# A nanobody on the surface of SecB

The surface we are looking at belongs to the preprotein translocase subunit SecB from Bacteroidales. Our nanobody covered several of its strands, along with neighbouring loops and a stretch of helix. Every structure here was computed, and each effect on binding was judged from those models, without any measurement.

Here is the target: MQEAAFKLDEYRFTKASLDFTLPSDAGLMLSFNPQGVFNQAQARYELTFDVMITCKETDALVVGVSCVASFSFENVHKLSDIPDYFYPNSIAILFPYIRAFVSTMSLQANIQPILLPTVNLIGLTDDLKNNTKVSD

And here is the starting nanobody: EVQLVESGGGLVKPGGSLRLSCAASGFLLRTYSNFWFRQAPGKEREFVSAIGFFGDTDYADSVKGRFTISRDNAKNSLYLQMNSLRAEDTAVYYCVTARYTFEGRREYWGQGTLVTVSS

Backbone model:
Amino acid sequence: MQEAAFKLDEYRFTKASLDFTLPSDAGLMLSFNPQGVFNQAQARYELTFDVMITCKETDALVVGVSCVASFSFENVHKLSDIPDYFYPNSIAILFPYIRAFVSTMSLQANIQPILLPTVNLIGLTDDLKNNTKVSD
Amino acid sequence: EVQLVESGGGLVKPGGSLRLSCAASGFLLRTYSNFWFRQAPGKEREFVSAIGFFGDTDYADSVKGRFTISRDNAKNSLYLQMNSLRAEDTAVYYCVTARYTFEGRREYWGQGTLVTVSS
């Protein structure tokens, strides 16, 4: 049985929102919203990965970013052919870029850089899989 | 305390319009993904519409072109404008807000508002 392969074709940040008015010692909450669209005819997957950083105490937005990534597959013809390891690995591929983008923006704002922690994103796998839609 | 309160449901004739509202308190809607779901009698809940962190919208195929979701950040309120209503749109409509954190999915549901489309 030939295992399906995938690769990242491109990614970009399409949206960002910043508000650094809160105190420097505010607690931060990290929230995620992964969504996907699988194009069956082309065997291509578009992952939209939204990340929000909010103040724990007030729920005020500090940073919001949207990252859009395109992946291509070999030997995948329908949604059920997508290997289960794609979902956690696609998120894991993007997260370092998001971390770098957030730290760069906060550094350029001349505040203490916001560094996203190393996190276990395995819990997002089921959300992405369940949020994947099929297009033609 | 987190609350979602729907309003605007009621009885309407086929082809008519209604606007549903959902007022949020205890948190800011813009920092969550916001949804409308509906449940017709004897059926499973179904997705109607969504508006994301950045205002991106999505719709179930059955409502595209007829329903419009919007969010007013100043009023901390979510809306669903429903036009060209049909009998099959009869359901309890729920305002739902959610985000995914390190600790898992956090979601809140309103109590629901009944929409009846009947002659």

Numbering runs sequentially along each chain and follows no antibody scheme. Each mutant was made from, and compared with, the best design up to that point, which I'll call the parent.

## The binding loops across the strands and helix

The first mutant combined F54N and R99Y. In the binder's CDR2, F54 lay against the target's K15, D50, G64, V65 and S66, while R99 in CDR3 touched target S31 and formed a salt bridge with D59. The predicted effect on binding was negative, so the parent stayed. The mutant could not be placed reliably on the target. Losing a broad aromatic contact or a charge pair could each explain that.

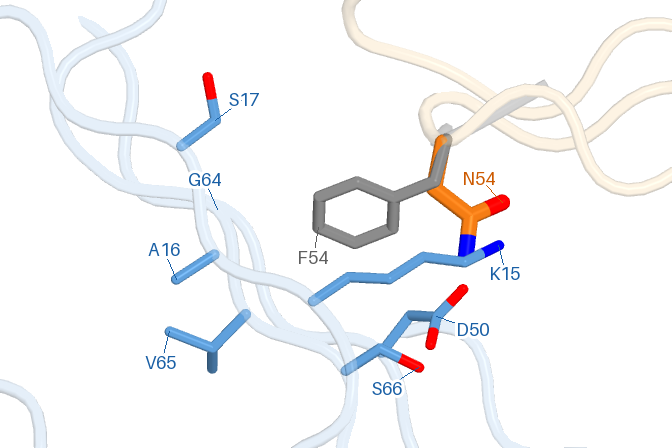
F54N is laid onto the parent's pose near target K15, D50 and G64 to S66, with the old side chain gray, the new one orange and target residues blue. In every panel, a dashed line is a polar contact in that particular model; the text goes by what most predictions agree on, which may be fewer bonds.

Next came R105S, at a CDR3 arginine that only grazed the target's D127. Judged against the parent, the effect was a reduction in modelled binding, and the substitution was dropped. No dependable pose emerged. So faint a contact hardly explains the loss, though attraction between arginine and aspartate may have mattered even at a distance.

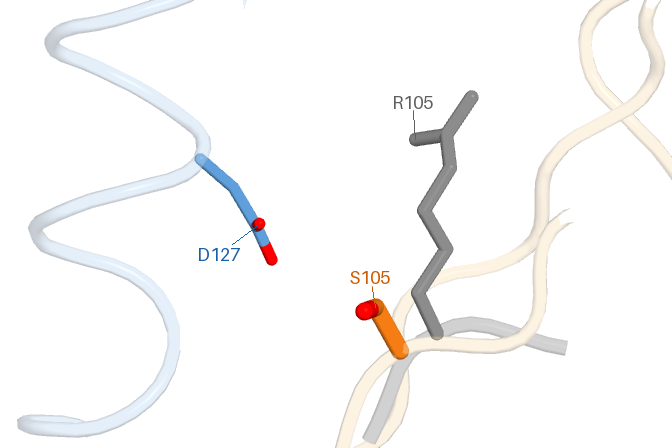
R105S is shown beside target D127.

Y32E and T101K came together. The binder's Y32, in CDR1, brushed target D59, and T101, in CDR3, rested on target M29. Introducing the pair lowered the predicted affinity, and neither was kept. The model gave no trustworthy arrangement to inspect. Glutamate might have repelled D59, or lysine might have suited the greasy methionine poorly.

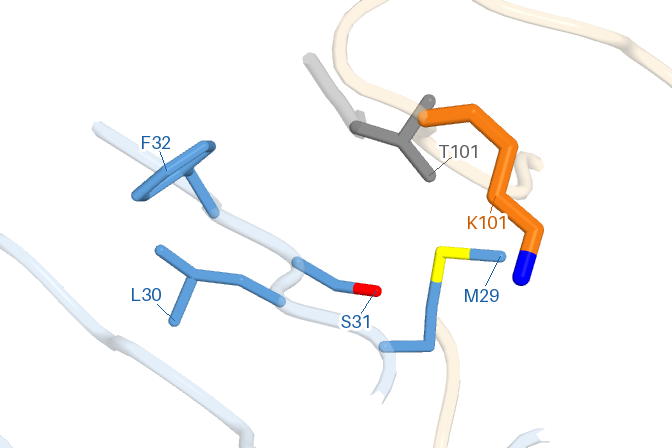
T101K is laid onto the parent's pose beside target M29, L30, S31 and F32.

Then we come to Y100R, in CDR3. The tyrosine shared a backbone hydrogen bond with target F32, lay against F32, G123, L124 and D127, and hydrogen-bonded to the backbone of G123. With this substitution, the parent was predicted to be far outperformed, and the mutant took its place.

Arginine kept the backbone bond to F32 and the packing on F32, L124 and D127, and it added a salt bridge to D127. Elsewhere, the backbone of binder L28 gained a hydrogen bond to target D59. Arginine probably suited this spot because its long stem could still pack while its tip met the helix's negative charge.

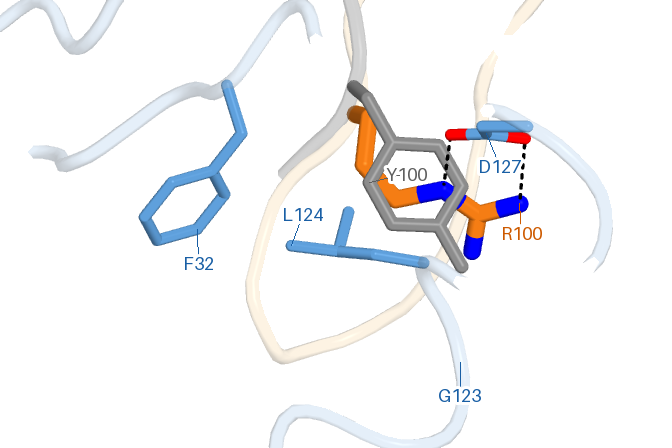
Y100R is shown among target F32, G123, L124 and D127.

The next mutant was Y32R, at a tyrosine making only marginal contact with the target's M52 and D59. When the binder took it on, the computed result was an improvement in binding, and R32 was carried forward. It formed a salt bridge with D59, and binder R99 gained a hydrogen bond to target T54. The likely benefit was trading a glancing contact for a charge pair on that target loop.

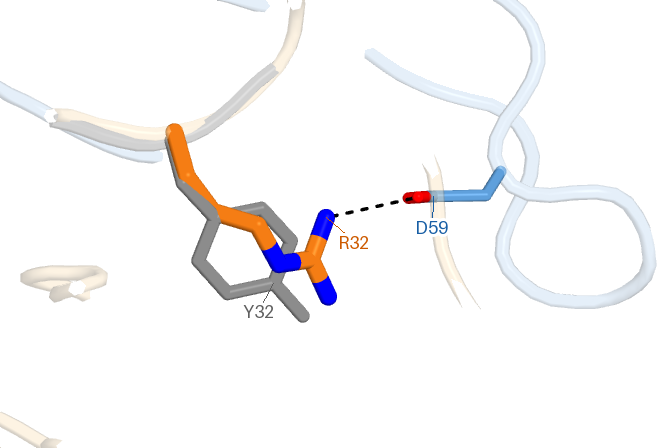
Y32R is shown next to target D59.

## CDR3 and its neighbouring loops

F102Y added a hydroxyl to a CDR3 ring that sat against the target's V119. The predicted effect on binding was neutral, and phenylalanine stayed. Tyrosine also sat against V119, while binder T101 lost a contact with target S31. Apparently the ring did the work in both cases.

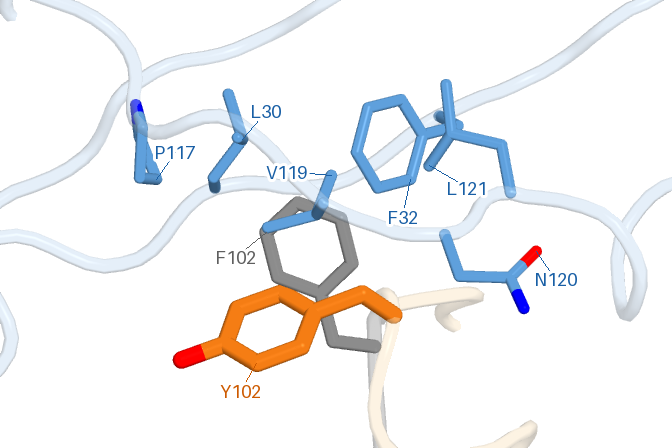
F102Y is shown with target L30, F32, V119 and L121.

D58Q was then paired with R100K. In CDR2, D58 formed a salt bridge with target K133, while R100 engaged target F32, G123, L124 and D127. Relative to the parent, modelled binding was reduced, and the pair was set aside.

Q58 hydrogen-bonded to target Q35 and left K133. K100 preserved the hydrogen bonds and the D127 salt bridge but no longer packed against F32. Either the lost K133 bridge or the thinner packing could have been responsible.

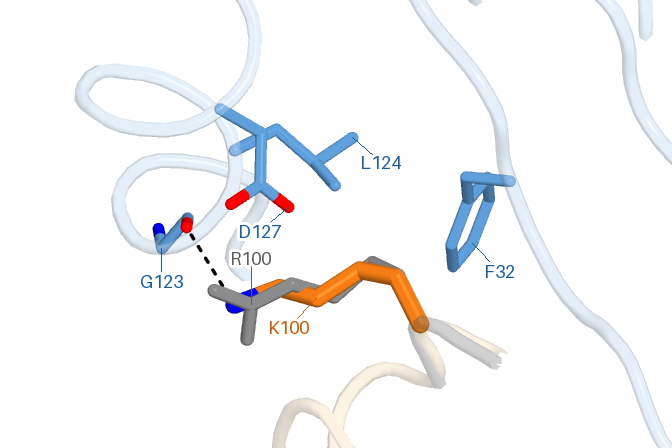
R100K is shown among target F32, G123, L124 and D127.

Another mutant joined F54L to R100Y. The binder's F54 covered the target's strands at K15, D50 and G64 to S66, and R100 reached from target F32 to D127. Introducing both lowered the predicted affinity sharply, so the parent remained. No credible pose was found. Leucine may have covered the strands less well than a flat ring, and tyrosine could not supply a salt bridge, but this mutant did not separate the two.

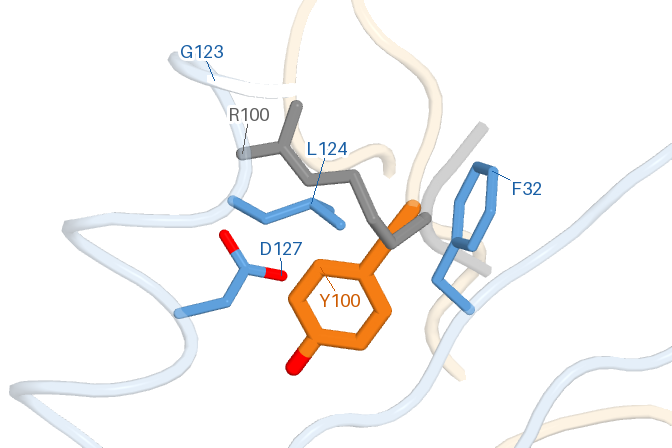
R100Y is laid onto the parent's pose near target F32, G123, L124 and D127.

## CDR1 and the loop around target D59

Now consider L28Y with R99W. In CDR1, L28 touched target D59 and hydrogen-bonded to it through its own backbone. R99 contacted target S31, hydrogen-bonded to T54 and paired with D59. With these substitutions, the parent was predicted to be matched, and it was retained.

Y28 behaved as leucine had. W99 gave up the polar contacts and lay against target M29 and S31. Binder T31 lost a hydrogen bond to D59, but binder R30 gained one to target S17, and F54 reached target M52. The new contacts plausibly offset the lost ones.

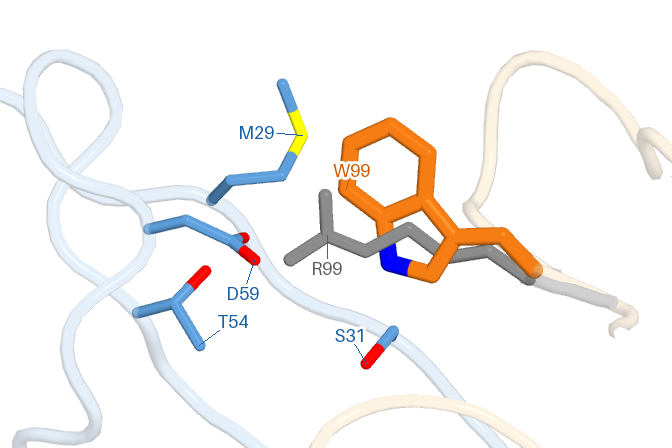
R99W is shown with target M29, S31, T54 and D59.

L28N and S33V followed, both in CDR1. L28 still leaned on target D59, and the binder's S33 hydrogen-bonded to the target's N33. Once the binder took on both, the modelled result was improved binding, and this mutant became the parent.

N28 kept the backbone bond and added a hydrogen bond to the backbone of D59, while V33 packed against N33. Binder F53 picked up target V51, although D56 lost its salt bridge to target K15 and T101 its contact with target S31. The extra hydrogen bond, the new packing or both may have helped.

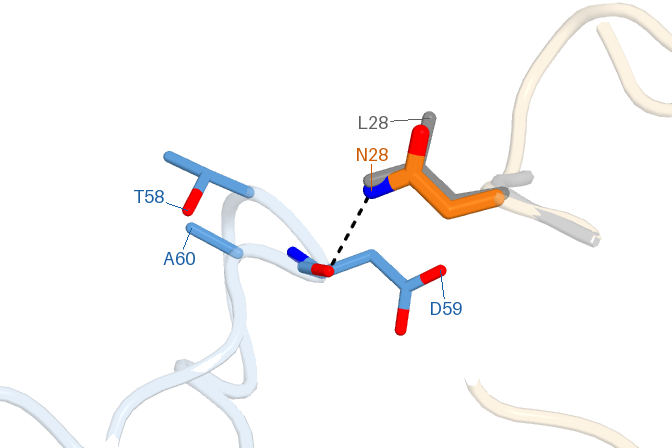
L28N is shown beside target T58, D59 and A60.

## The helix and the hydrophobic patch beside it

R100Y was then made alone, replacing the arginine that lay on target F32 and L124 and paired with D127. Its predicted effect on binding was negative, so arginine stayed. Tyrosine held the same backbone bond and packing partners, and binder F54 gained a contact with target A16, but the salt bridge was gone. That points to charge as a real part of arginine's advantage.

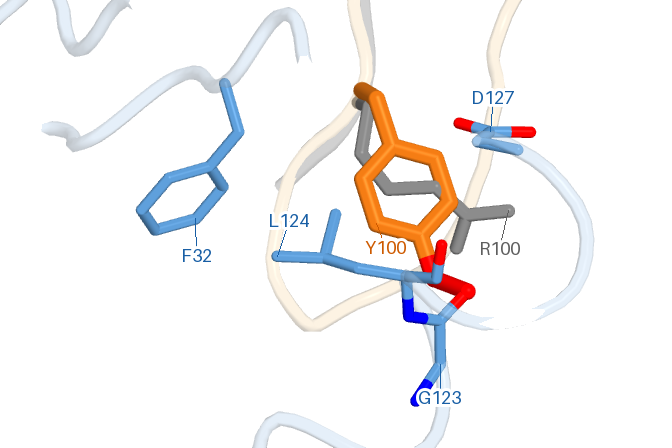
R100Y is shown among target F32, G123, L124 and D127.

F102Y was tried on this parent too, where the phenylalanine nestled among the target's L30, F32, V119 and L121. Judged against the parent, the computed effect was neutral, and the substitution was not adopted. Tyrosine retained only V119, so the contacts alone don't explain why it did as well.

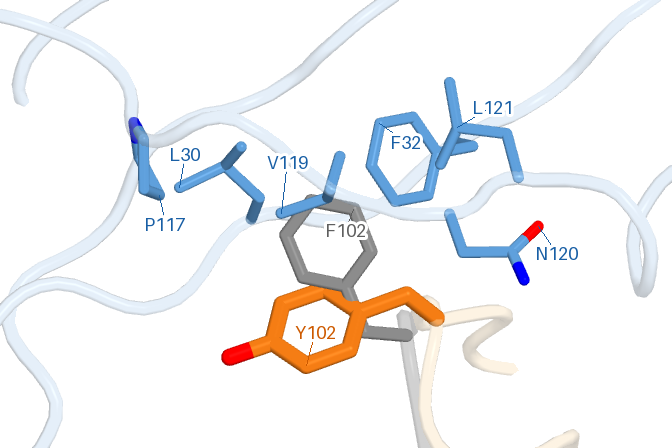
F102Y is shown near target L30, F32, V119 and L121.

## The rim and the contacts within it

R30N changed a CDR1 arginine that just skimmed the target's M52 and L61. Introducing it kept the predicted affinity about level, and the parent stood. Asparagine still skimmed M52, and binder F53 lost its contact with target V51. Position 30 seemed to contribute little.

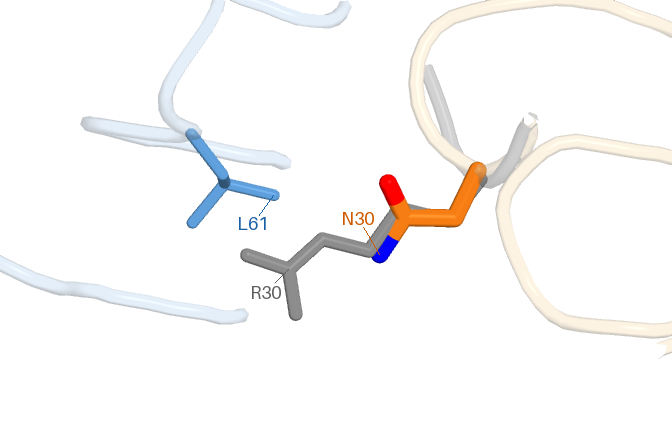
R30N is shown beside target L61.

R30W put a bulky ring in place of that same arginine, with its faint contacts to target M52 and L61. The parent was expected to be equalled as a binder, and it stayed. Tryptophan scarcely reached M52, while binder T31 gained packing on target D59. Such different side chains faring alike suggests a tolerant position at the rim.

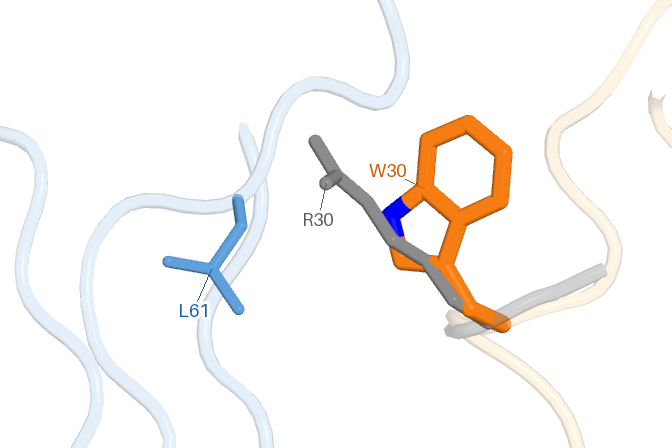
R30W is shown beside target L61.

V33I came with D56S. The binder's V33 rested on target N33, and D56, in CDR2, sat near the like charge of target D50. When the binder took on both, the modelled result was essentially no change in binding, and neither went forward. Isoleucine also rested on N33, and serine found no steady partner. Perhaps the repulsion was mild, or the two effects cancelled.

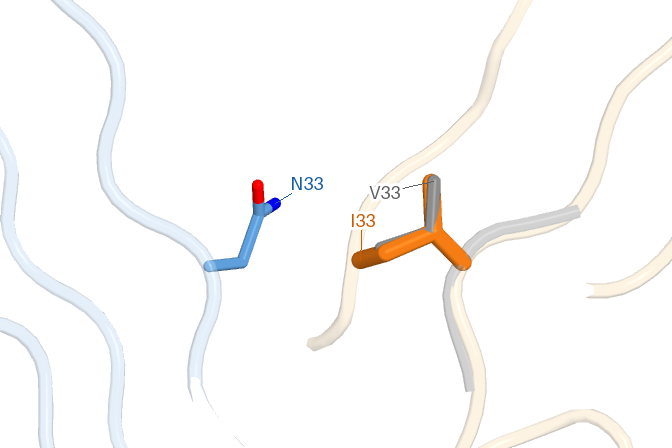
V33I is shown against target N33.

N28T was combined with R100Y. N28 was hydrogen-bonded to target D59, and R100 held target F32, L124 and D127. The predicted effect on binding was negative, and the parent was kept. Threonine reproduced the bonds to D59, whereas tyrosine lacked the D127 salt bridge. Since R100Y alone had also lost ground on this parent, it was the likelier cause.

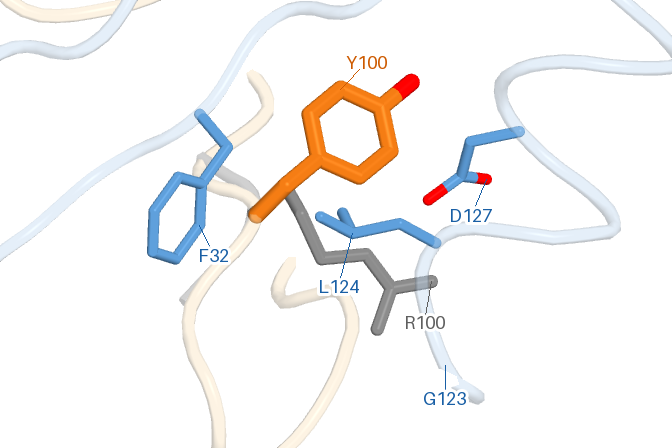
R100Y, in the mutant that also carried N28T, is shown with target F32, G123, L124 and D127.

## The interface as a whole

The best design overall carried L28N, Y32R, S33V and Y100R. It was predicted to bind far better than the start, with a confidently modelled interface.

Here is its sequence: EVQLVESGGGLVKPGGSLRLSCAASGFNLRTRVNFWFRQAPGKEREFVSAIGFFGDTDYADSVKGRFTISRDNAKNSLYLQMNSLRAEDTAVYYCVTARRTFEGRREYWGQGTLVTVSS

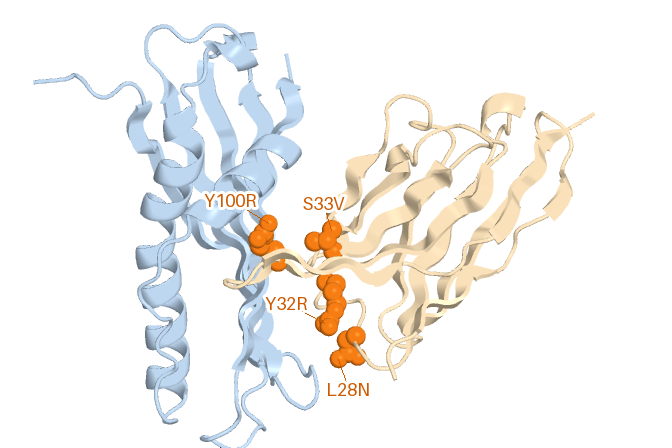
The whole complex is shown with the target pale blue, the binder pale orange and the side chains that differ from the start as orange spheres.

So what did this surface want from a binder? Above all, the predictions favored positive charge facing two target aspartates. D127 was met by the binder's R100 and R105, and D59 by R32 and R99, with hydrogen bonds from N28 and T31. The clearest case was arginine at position 100, which combined a salt bridge with packing and a backbone bond to target F32.

Across the strands, the favored design kept the aromatic F53 and F54, a ring at 102 for the hydrophobic patch around target V119, and an acid at 58 for target K133. Positions 54 and 58 were changed only alongside others, and 53 never, so those preferences are less certain. A small polar residue at binder position 28 and a small hydrophobic one at 33 were favored as a pair, while position 30 accepted very different side chains.

The predictions argued against tyrosine at 100 and serine at 105. More tentatively, they disfavored combinations that removed the ring at 54, joined glutamine at 58 to lysine at 100, or joined an acid at 32 to lysine at 101.